# Mutating a nanobody against an Acinetobacter DUF2158 protein

The target is a DUF2158 domain-containing protein from Acinetobacter.

Target sequence: MGIQAEVSFQPGDVVKLKSGGVKMTVSHQTSADSYFCVWFNKNDDLQSTTVKVNVLEACKEPERSQAAPLKTQHSW

Starting nanobody (numbered sequentially, like the target): QVQLVESGGGLVQAGGTLKLSCAASGSSFNLNVAAWYRQAPGKQRELVASILGYDNINYADSVKGRFTISKDNAENTLYLRMNSLKPEDTAVYYCKALEPSRGGGELYWGQGTQVTVSS

Here is the predicted structure of the unmutated complex.
């Protein structure tokens, strides 16, 4: 039972997996420990997945950009 | 059972304005995860505008400044206002939106509405 850091997100928060990868937007909470997240792939197709909170981290450092090099999904 | 229905398309002269609507039937949609796409004849479907979350709105470069995506939560409806229309905007326009559910959600396509811009 140890105390884990309590991490929670709000709809609209930008997150990524702690292991790296694309930036995703939190849509809503699906269970006590999981969130539905969405993003656009390189073909501009809207994608989604349910992800446990313990593998997510917030994207907080926009000026240094720790995010994967994401293509924006628009206009190409 | 759950359907997204686009409306508001039609024939318009270049420089004109149209407002497309995408309404859900059967259940509520999460209009904080929604997008408009278009497909011109012989072309691949392309993203036009999107809402991802409360403030994350994006537009294709070809429509920036002319098109505005918006929503009305009371009517559970997504909109695309298209100003300064050009012949190259001629396409079938589709909406795509999230229906949330226990355990995740599903993304649904609408059936499309034709927009034709004459010169």
């Amino acid at each position: 039972m140890g105390i884990q850091a309590e991490v929670s997100f709000q709809p609209g928060d930008v997150v990524k997996l702690k292991s790296g990868g694309v930036k995703m937007t939190v849509s809503h909470q699906t269970s006590a420990d999981s969130y539905f997240c969405v993003w656009f792939n390189k073909n501009d197709d809207l994608q989604s997945t349910t992800v446990k909170v313990n593998v997510l981290e917030a994207c907080k450092e926009p000026e240094r950009s720790q995010a994967a090099p994401l293509k924006t999904q628009h206009s190409w | 059972q759950v359907q997204l229905v686009e409306s508001g398309g039609g024939l318009v002269q270049a420089g004109g304005t149209l407002k497309l609507s995408c309404a859900a039937s059967g259940s509520s949609f999460n209009l904080n995860v929604a997008a408009w796409y278009r497909q011109a004849p012989g072309k691949q479907r392309e993203l036009v505008a999107s809402i991802l979350g409360y403030d994350n709105i994006n537009y294709a470069d070809s429509v920036k400044g002319r098109f505005t995506i918006s929503k009305d939560n009371a009517e559970n409806t997504l909109y695309l206002r298209m100003n300064s229309l050009k012949p190259e905007d001629t396409a079938v326009y589709y909406c795509k939106a999230l229906e949330p559910s226990r355990g995740g959600g599903e993304l649904y396509w609408g059936q499309g509405t034709q927009v034709t811009v004459s010169s």

Every structure and change in binding here is a computed prediction, not a measurement.

## Round 1: Gly103Asp

The binder's Gly103, in CDR3, hydrogen-bonds through its backbone to the target's Thr50. Claim: the Gly103Asp variant binds better than its parent, here the starting design. Agree or disagree?

Prediction: Disagree; it's about equal, and the parent stays. The variant's placement on the target is uncertain, so we cannot tell whether the hydrogen bond survives.

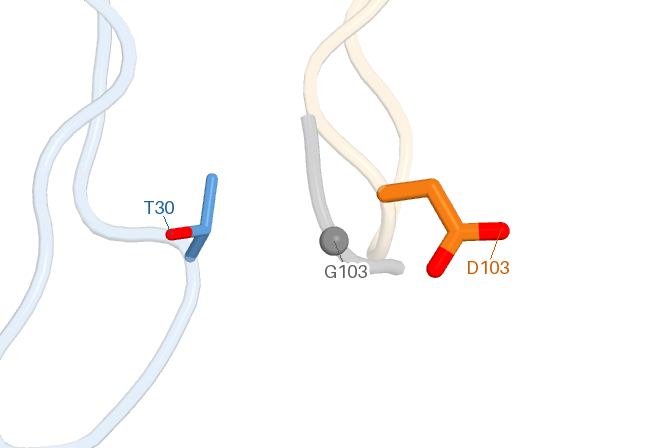
Gly103Asp near the target's Thr30, with the old residue in gray, the new one in orange and target residues in blue. Here and below, any dashes link polar atoms that lie close in one sampled model; some don't hold up in repeat predictions, and the text doesn't count them.

## Round 2: Leu107Phe

Leu107, in CDR3, rests against the target's Leu46 and Gln47. Say we engineer Leu107Phe into the binder. Gain, loss, or no real change in binding?

Prediction: Gain, and this variant becomes the parent. Phe107 lies against the target's Val38, Leu46 and Ser48. The broader ring probably covers the hydrophobic valine and leucine more fully. The binder also shifts, and its Val33 loses contact with the target's Ser27.

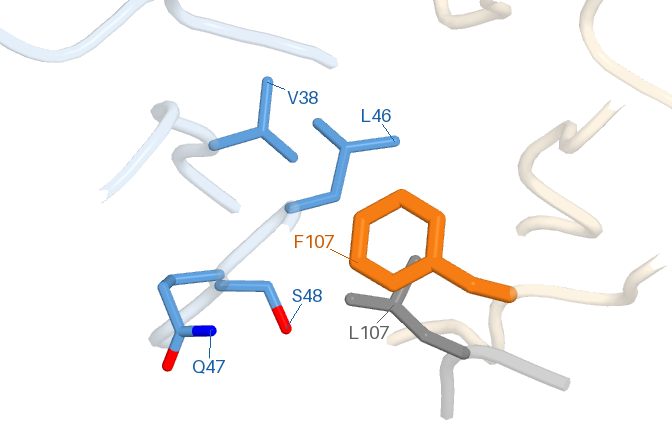
Leu107Phe with the target's Val38, Leu46, Gln47 and Ser48.

## Round 3: Gly105Tyr

Gly105, also in CDR3, only grazes the target's Phe36. Should we expect Gly105Tyr to boost binding?

Prediction: No, expect a steep decline, so glycine stays. No reliable binding arrangement emerges. The loop may have no room for a side chain here, or may need a backbone bend that glycine makes most easily.

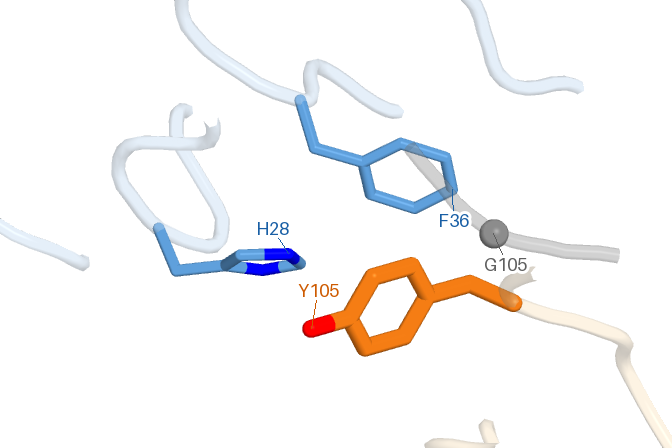
Gly105Tyr with the target's His28 and Phe36.

## Round 4: Leu98Tyr

The binder's Leu98, in CDR3, sits against the target's Phe36. Claim: the Leu98Tyr variant is a better binder than the parent. Agree or disagree?

Prediction: Disagree; it binds far worse and is dropped. Its contacts cannot be trusted, but a rigid ring with a polar hydroxyl may fit poorly where leucine meets Phe36.

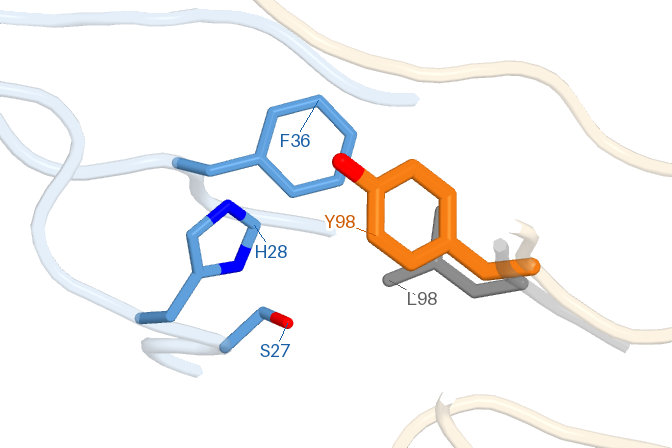
Leu98Tyr with the target's Ser27, His28 and Phe36.

## Round 5: Leu98Phe

Say we instead make Leu98Phe, offering the target's Phe36 a ring without a hydroxyl in place of leucine. Gain, loss, or no real change?

Prediction: A large loss, again with no dependable placement, and leucine stays. Since both aromatic residues fare badly, ring size or shape is a likelier obstacle than the hydroxyl.

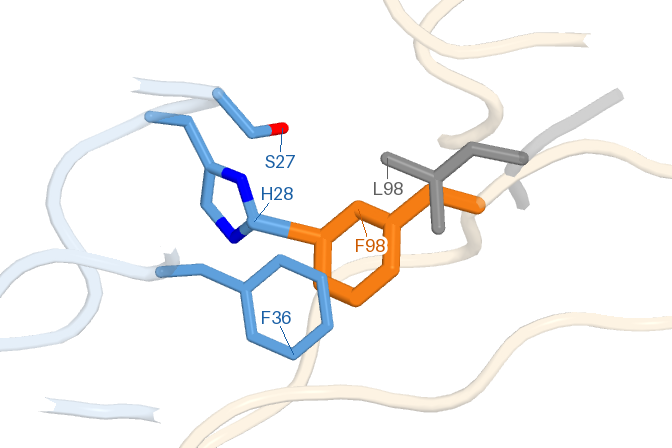
Leu98Phe with the target's Ser27, His28 and Phe36.

## Round 6: Phe107His

The parent's Phe107 covers the target's Val38, Leu46 and Ser48. Should we expect Phe107His to boost binding?

Prediction: No, expect a decline; the parent is kept. Where the variant sits is unclear. Histidine is aromatic but smaller and more polar, which probably suits this largely hydrophobic patch less well.

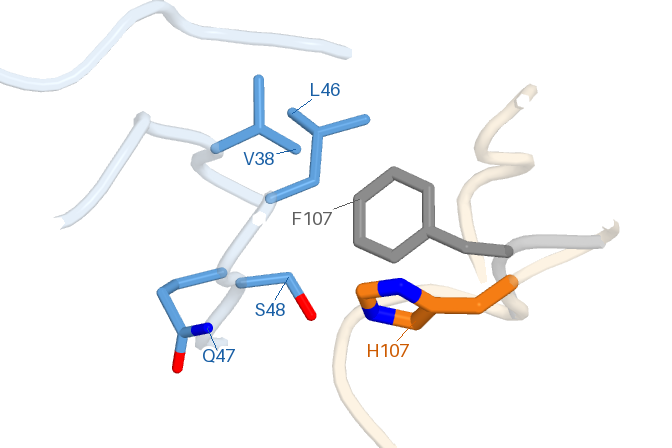
Phe107His laid onto the parent's pose, with the target's Val38, Leu46, Gln47 and Ser48.

## Round 7: Gly104Arg

In CDR3, the backbone of Gly104 forms a hydrogen bond with the target's His28. Claim: the Gly104Arg variant outperforms the parent. Agree or disagree?

Prediction: Disagree; it binds much worse and is set aside. The complex is too uncertain to read. A long, charged side chain could crowd the loop or alter the backbone shape that lets it reach His28.

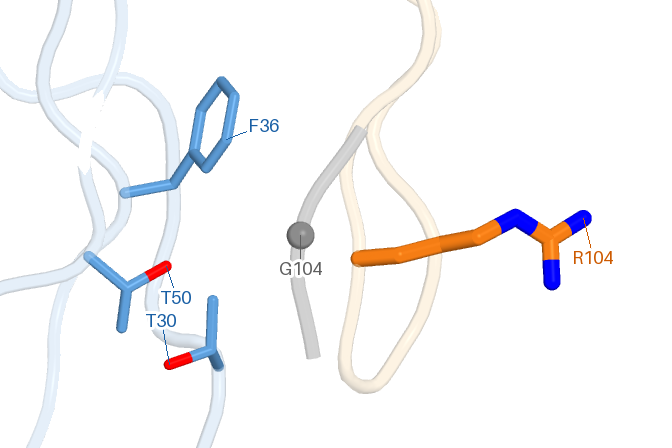
Gly104Arg with the target's Thr30, Phe36 and Thr50.

## Round 8: Phe107Gly

Say we engineer Phe107Gly, removing the binder side chain that meets the target's Val38, Leu46 and Ser48. Gain, loss, or no real change?

Prediction: A large loss, so phenylalanine remains. No convincing complex appears. Glycine presumably leaves the patch uncovered, and may loosen the loop as well.

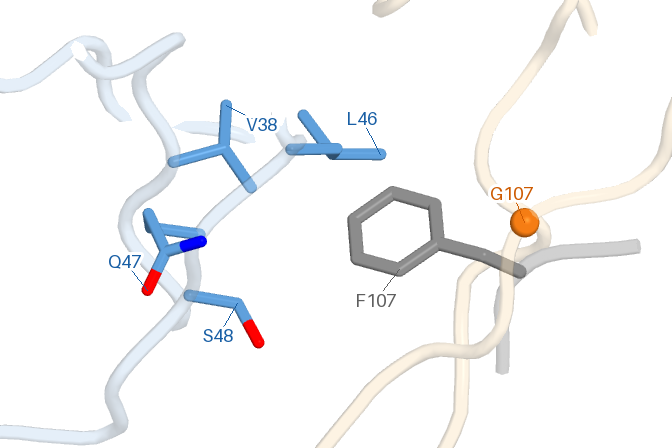
Phe107Gly with the target's Val38, Leu46, Gln47 and Ser48.

## Round 9: Leu98Ile/Phe107Tyr

In CDR3, Leu98 touches the target's Phe36, while Phe107 touches its Val38, Leu46 and Ser48. Should we expect Leu98Ile/Phe107Tyr to improve binding?

Prediction: No, expect a decline, and neither mutation is kept. The variant's position is unresolved. Isoleucine branches closer to the backbone and tyrosine adds a hydroxyl; either could disturb the fit, and this round cannot separate them.

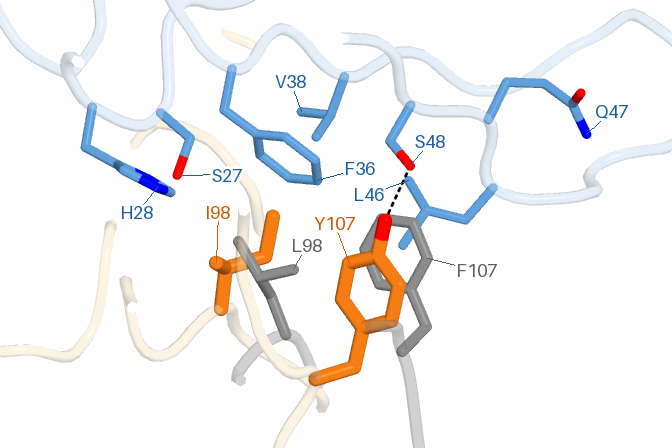
Leu98Ile/Phe107Tyr with target residues including Phe36, Val38, Leu46 and Ser48.

## Round 10: Pro100Arg

The binder's Pro100, in CDR3, leans on the target's His28. Claim: the Pro100Arg variant is a better binder than the parent. Agree or disagree?

Prediction: Agree, it binds better and becomes the parent. Arg100 also lies against His28, so the contacts alone do not explain the gain. Arginine's long side chain may fit the histidine ring better, or removing proline may let the loop relax.

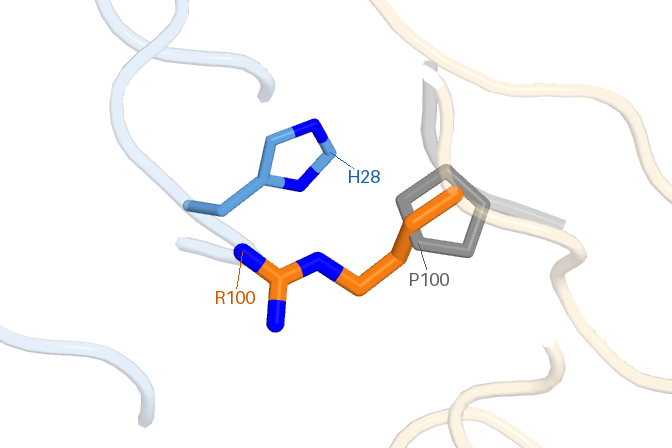
Pro100Arg with the target's His28.

## Round 11: Val33Ile/Tyr54Arg

Val33, in CDR1, contacts the target's Val38, and Tyr54, in CDR2, just brushes its Pro11 and Gly12. Say we introduce Val33Ile/Tyr54Arg. Gain, loss, or no real change?

Prediction: Gain, and both mutations pass into the new parent. Ile33 keeps Val38 and restores the contact with the target's Ser27 lost in round 2, while Arg54 has no consistent partner on the target. Isoleucine's extra carbon plausibly fills a small gap, but neither mutation was tried alone, so the credit cannot be assigned.

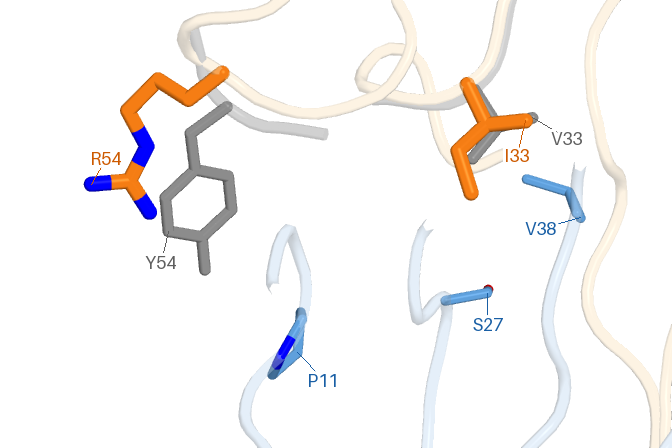
Val33Ile/Tyr54Arg with the target's Pro11, Ser27 and Val38.

## Round 12: Ser50Val/Leu52Ile

The binder's Ser50 and Leu52, in CDR2, both press against the target's Phe40. Should we expect Ser50Val/Leu52Ile to boost binding?

Prediction: No, expect a sharp decline; the pair is discarded. The variant finds no well-defined position. Both new residues branch at the beta carbon, right next to the backbone, and either might crowd Phe40 despite being hydrophobic.

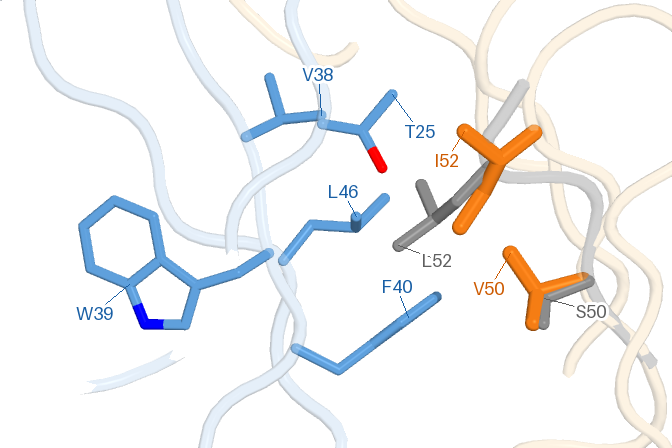
Ser50Val/Leu52Ile laid onto the parent's pose, with target residues including Val38, Phe40 and Leu46.

## Round 13: Asn30His/Leu52Thr

Asn30, in CDR1, makes only glancing contact with the target's Ser27, while Leu52 in CDR2 meets its Phe40. Claim: the Asn30His/Leu52Thr variant improves on the parent. Agree or disagree?

Prediction: Disagree; it binds far worse, and the parent stands. Its modelled position is unreliable. Threonine is shorter and more polar than leucine and, like isoleucine, beta-branched, so it may fit Phe40 poorly. The binder's His30 could also be responsible.

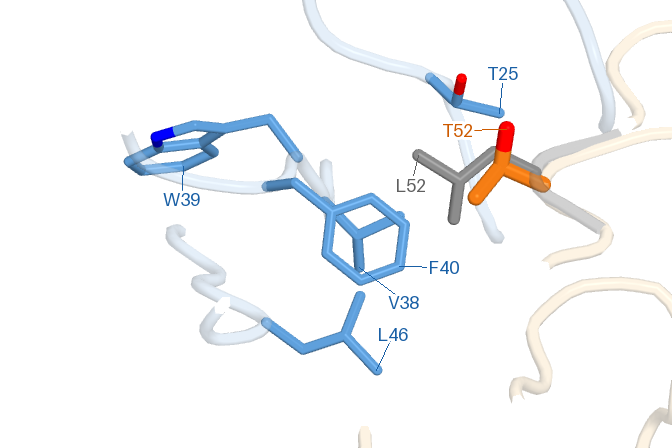
Leu52Thr, with the variant laid onto the parent's pose, near target residues including Thr25, Phe40 and Leu46.

## Round 14: Gly53Ser

Gly53, in CDR2, skims the target's Gly12 and Thr25. Say we build Gly53Ser into the binder. Gain, loss, or no real change?

Prediction: No real change, so the parent keeps its glycine. Ser53 settles against the target's Gly12. A small side chain seems to fit here, but an added contact need not add strength.

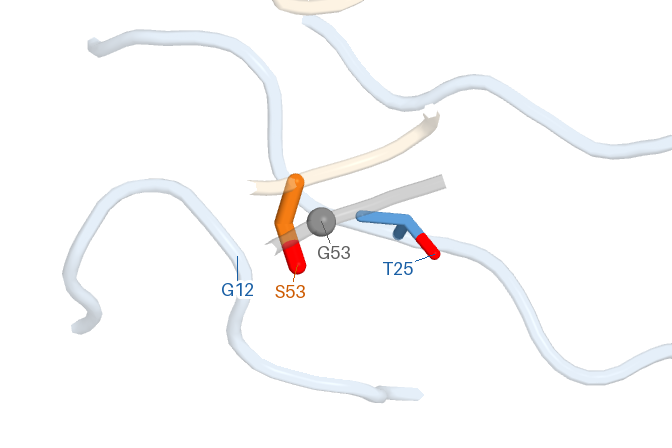
Gly53Ser with the target's Gly12 and Thr25.

## Round 15: Gly105Val

In CDR3, Gly105 still makes only slight contact with the target's Phe36. Should we expect Gly105Val to boost binding?

Prediction: No, expect a large decline, and glycine is retained. No trustworthy arrangement results. Valine is much smaller than the tyrosine of round 3, which suggests very tight space or a need for glycine's backbone freedom.

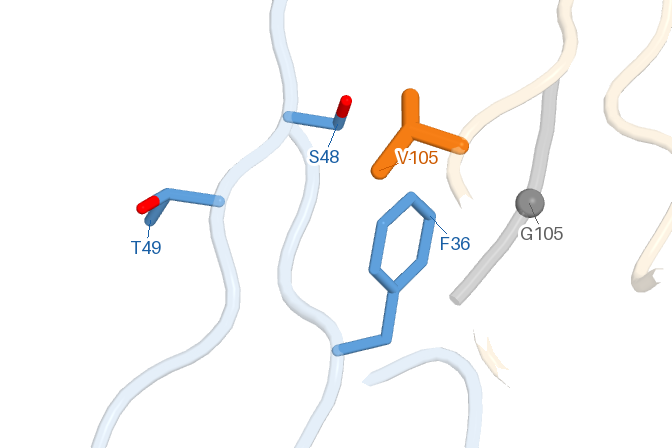
Gly105Val laid onto the parent's pose, with the target's Phe36, Ser48 and Thr49.

## Round 16: Ser50Ile/Gly105Met

The binder's Ser50 in CDR2 abuts the target's Phe40, and Gly105 in CDR3 grazes its Phe36. Claim: the Ser50Ile/Gly105Met variant binds better than the parent. Agree or disagree?

Prediction: Disagree; it binds far worse, has no clear placement and is not kept. The result fits the earlier losses on replacing Gly105, but isoleucine crowding Phe40 could contribute too.

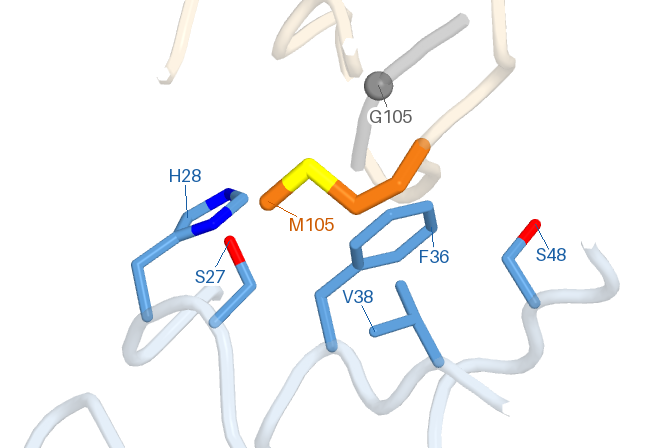
Gly105Met, with the variant laid onto the parent's pose, near target residues including His28, Phe36 and Val38.

## The resulting design

The best design is the parent from round 11, carrying Val33Ile/Tyr54Arg/Pro100Arg/Leu107Phe. It is predicted to bind far better than the starting nanobody, with moderate confidence in the modelled interface.

Final sequence: QVQLVESGGGLVQAGGTLKLSCAASGSSFNLNIAAWYRQAPGKQRELVASILGRDNINYADSVKGRFTISKDNAENTLYLRMNSLKPEDTAVYYCKALERSRGGGEFYWGQGTQVTVSS

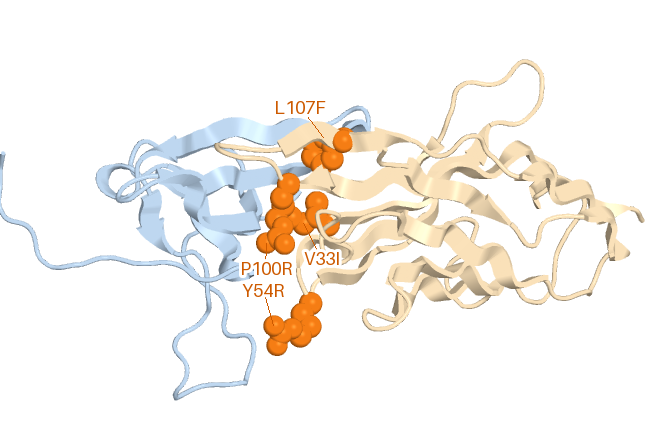
The whole final complex, with the target in pale blue, the binder in pale orange and side chains that differ from the start as orange spheres.

## What this target wants from a binder

The predictions favor fitted, mostly hydrophobic side chains against the target's strands. Binder position 107 prefers a large nonpolar ring: phenylalanine, which finally touches the target's Val38, Leu46, Gln47 and Ser48, is predicted to beat leucine, histidine and glycine. Position 98 favors leucine over aromatic rings against the target's Phe36, and position 100 favors arginine over proline against its His28. The binder's Ile33 spans the target's Ser27 and Val38, although its predicted benefit was seen only together with Arg54.

Around the target's Phe40, the predictions support keeping the binder's small Ser50 and hydrophobic Leu52. Beta-branched replacements there fared badly, though always alongside another mutation. Other binder contacts were never varied: framework Leu47 meets the target's Phe40 and Asp44, framework Tyr37 hydrogen-bonds to the backbone of that Asp44, and Lys96 in CDR3 lies against the target's Leu46.

The predictions also favor glycine at binder position 104, whose backbone hydrogen-bonds to the target's His28, and at position 105. Avoid adding bulk at these two positions, and avoid assuming that a nearby target phenylalanine will welcome a larger hydrophobic neighbor.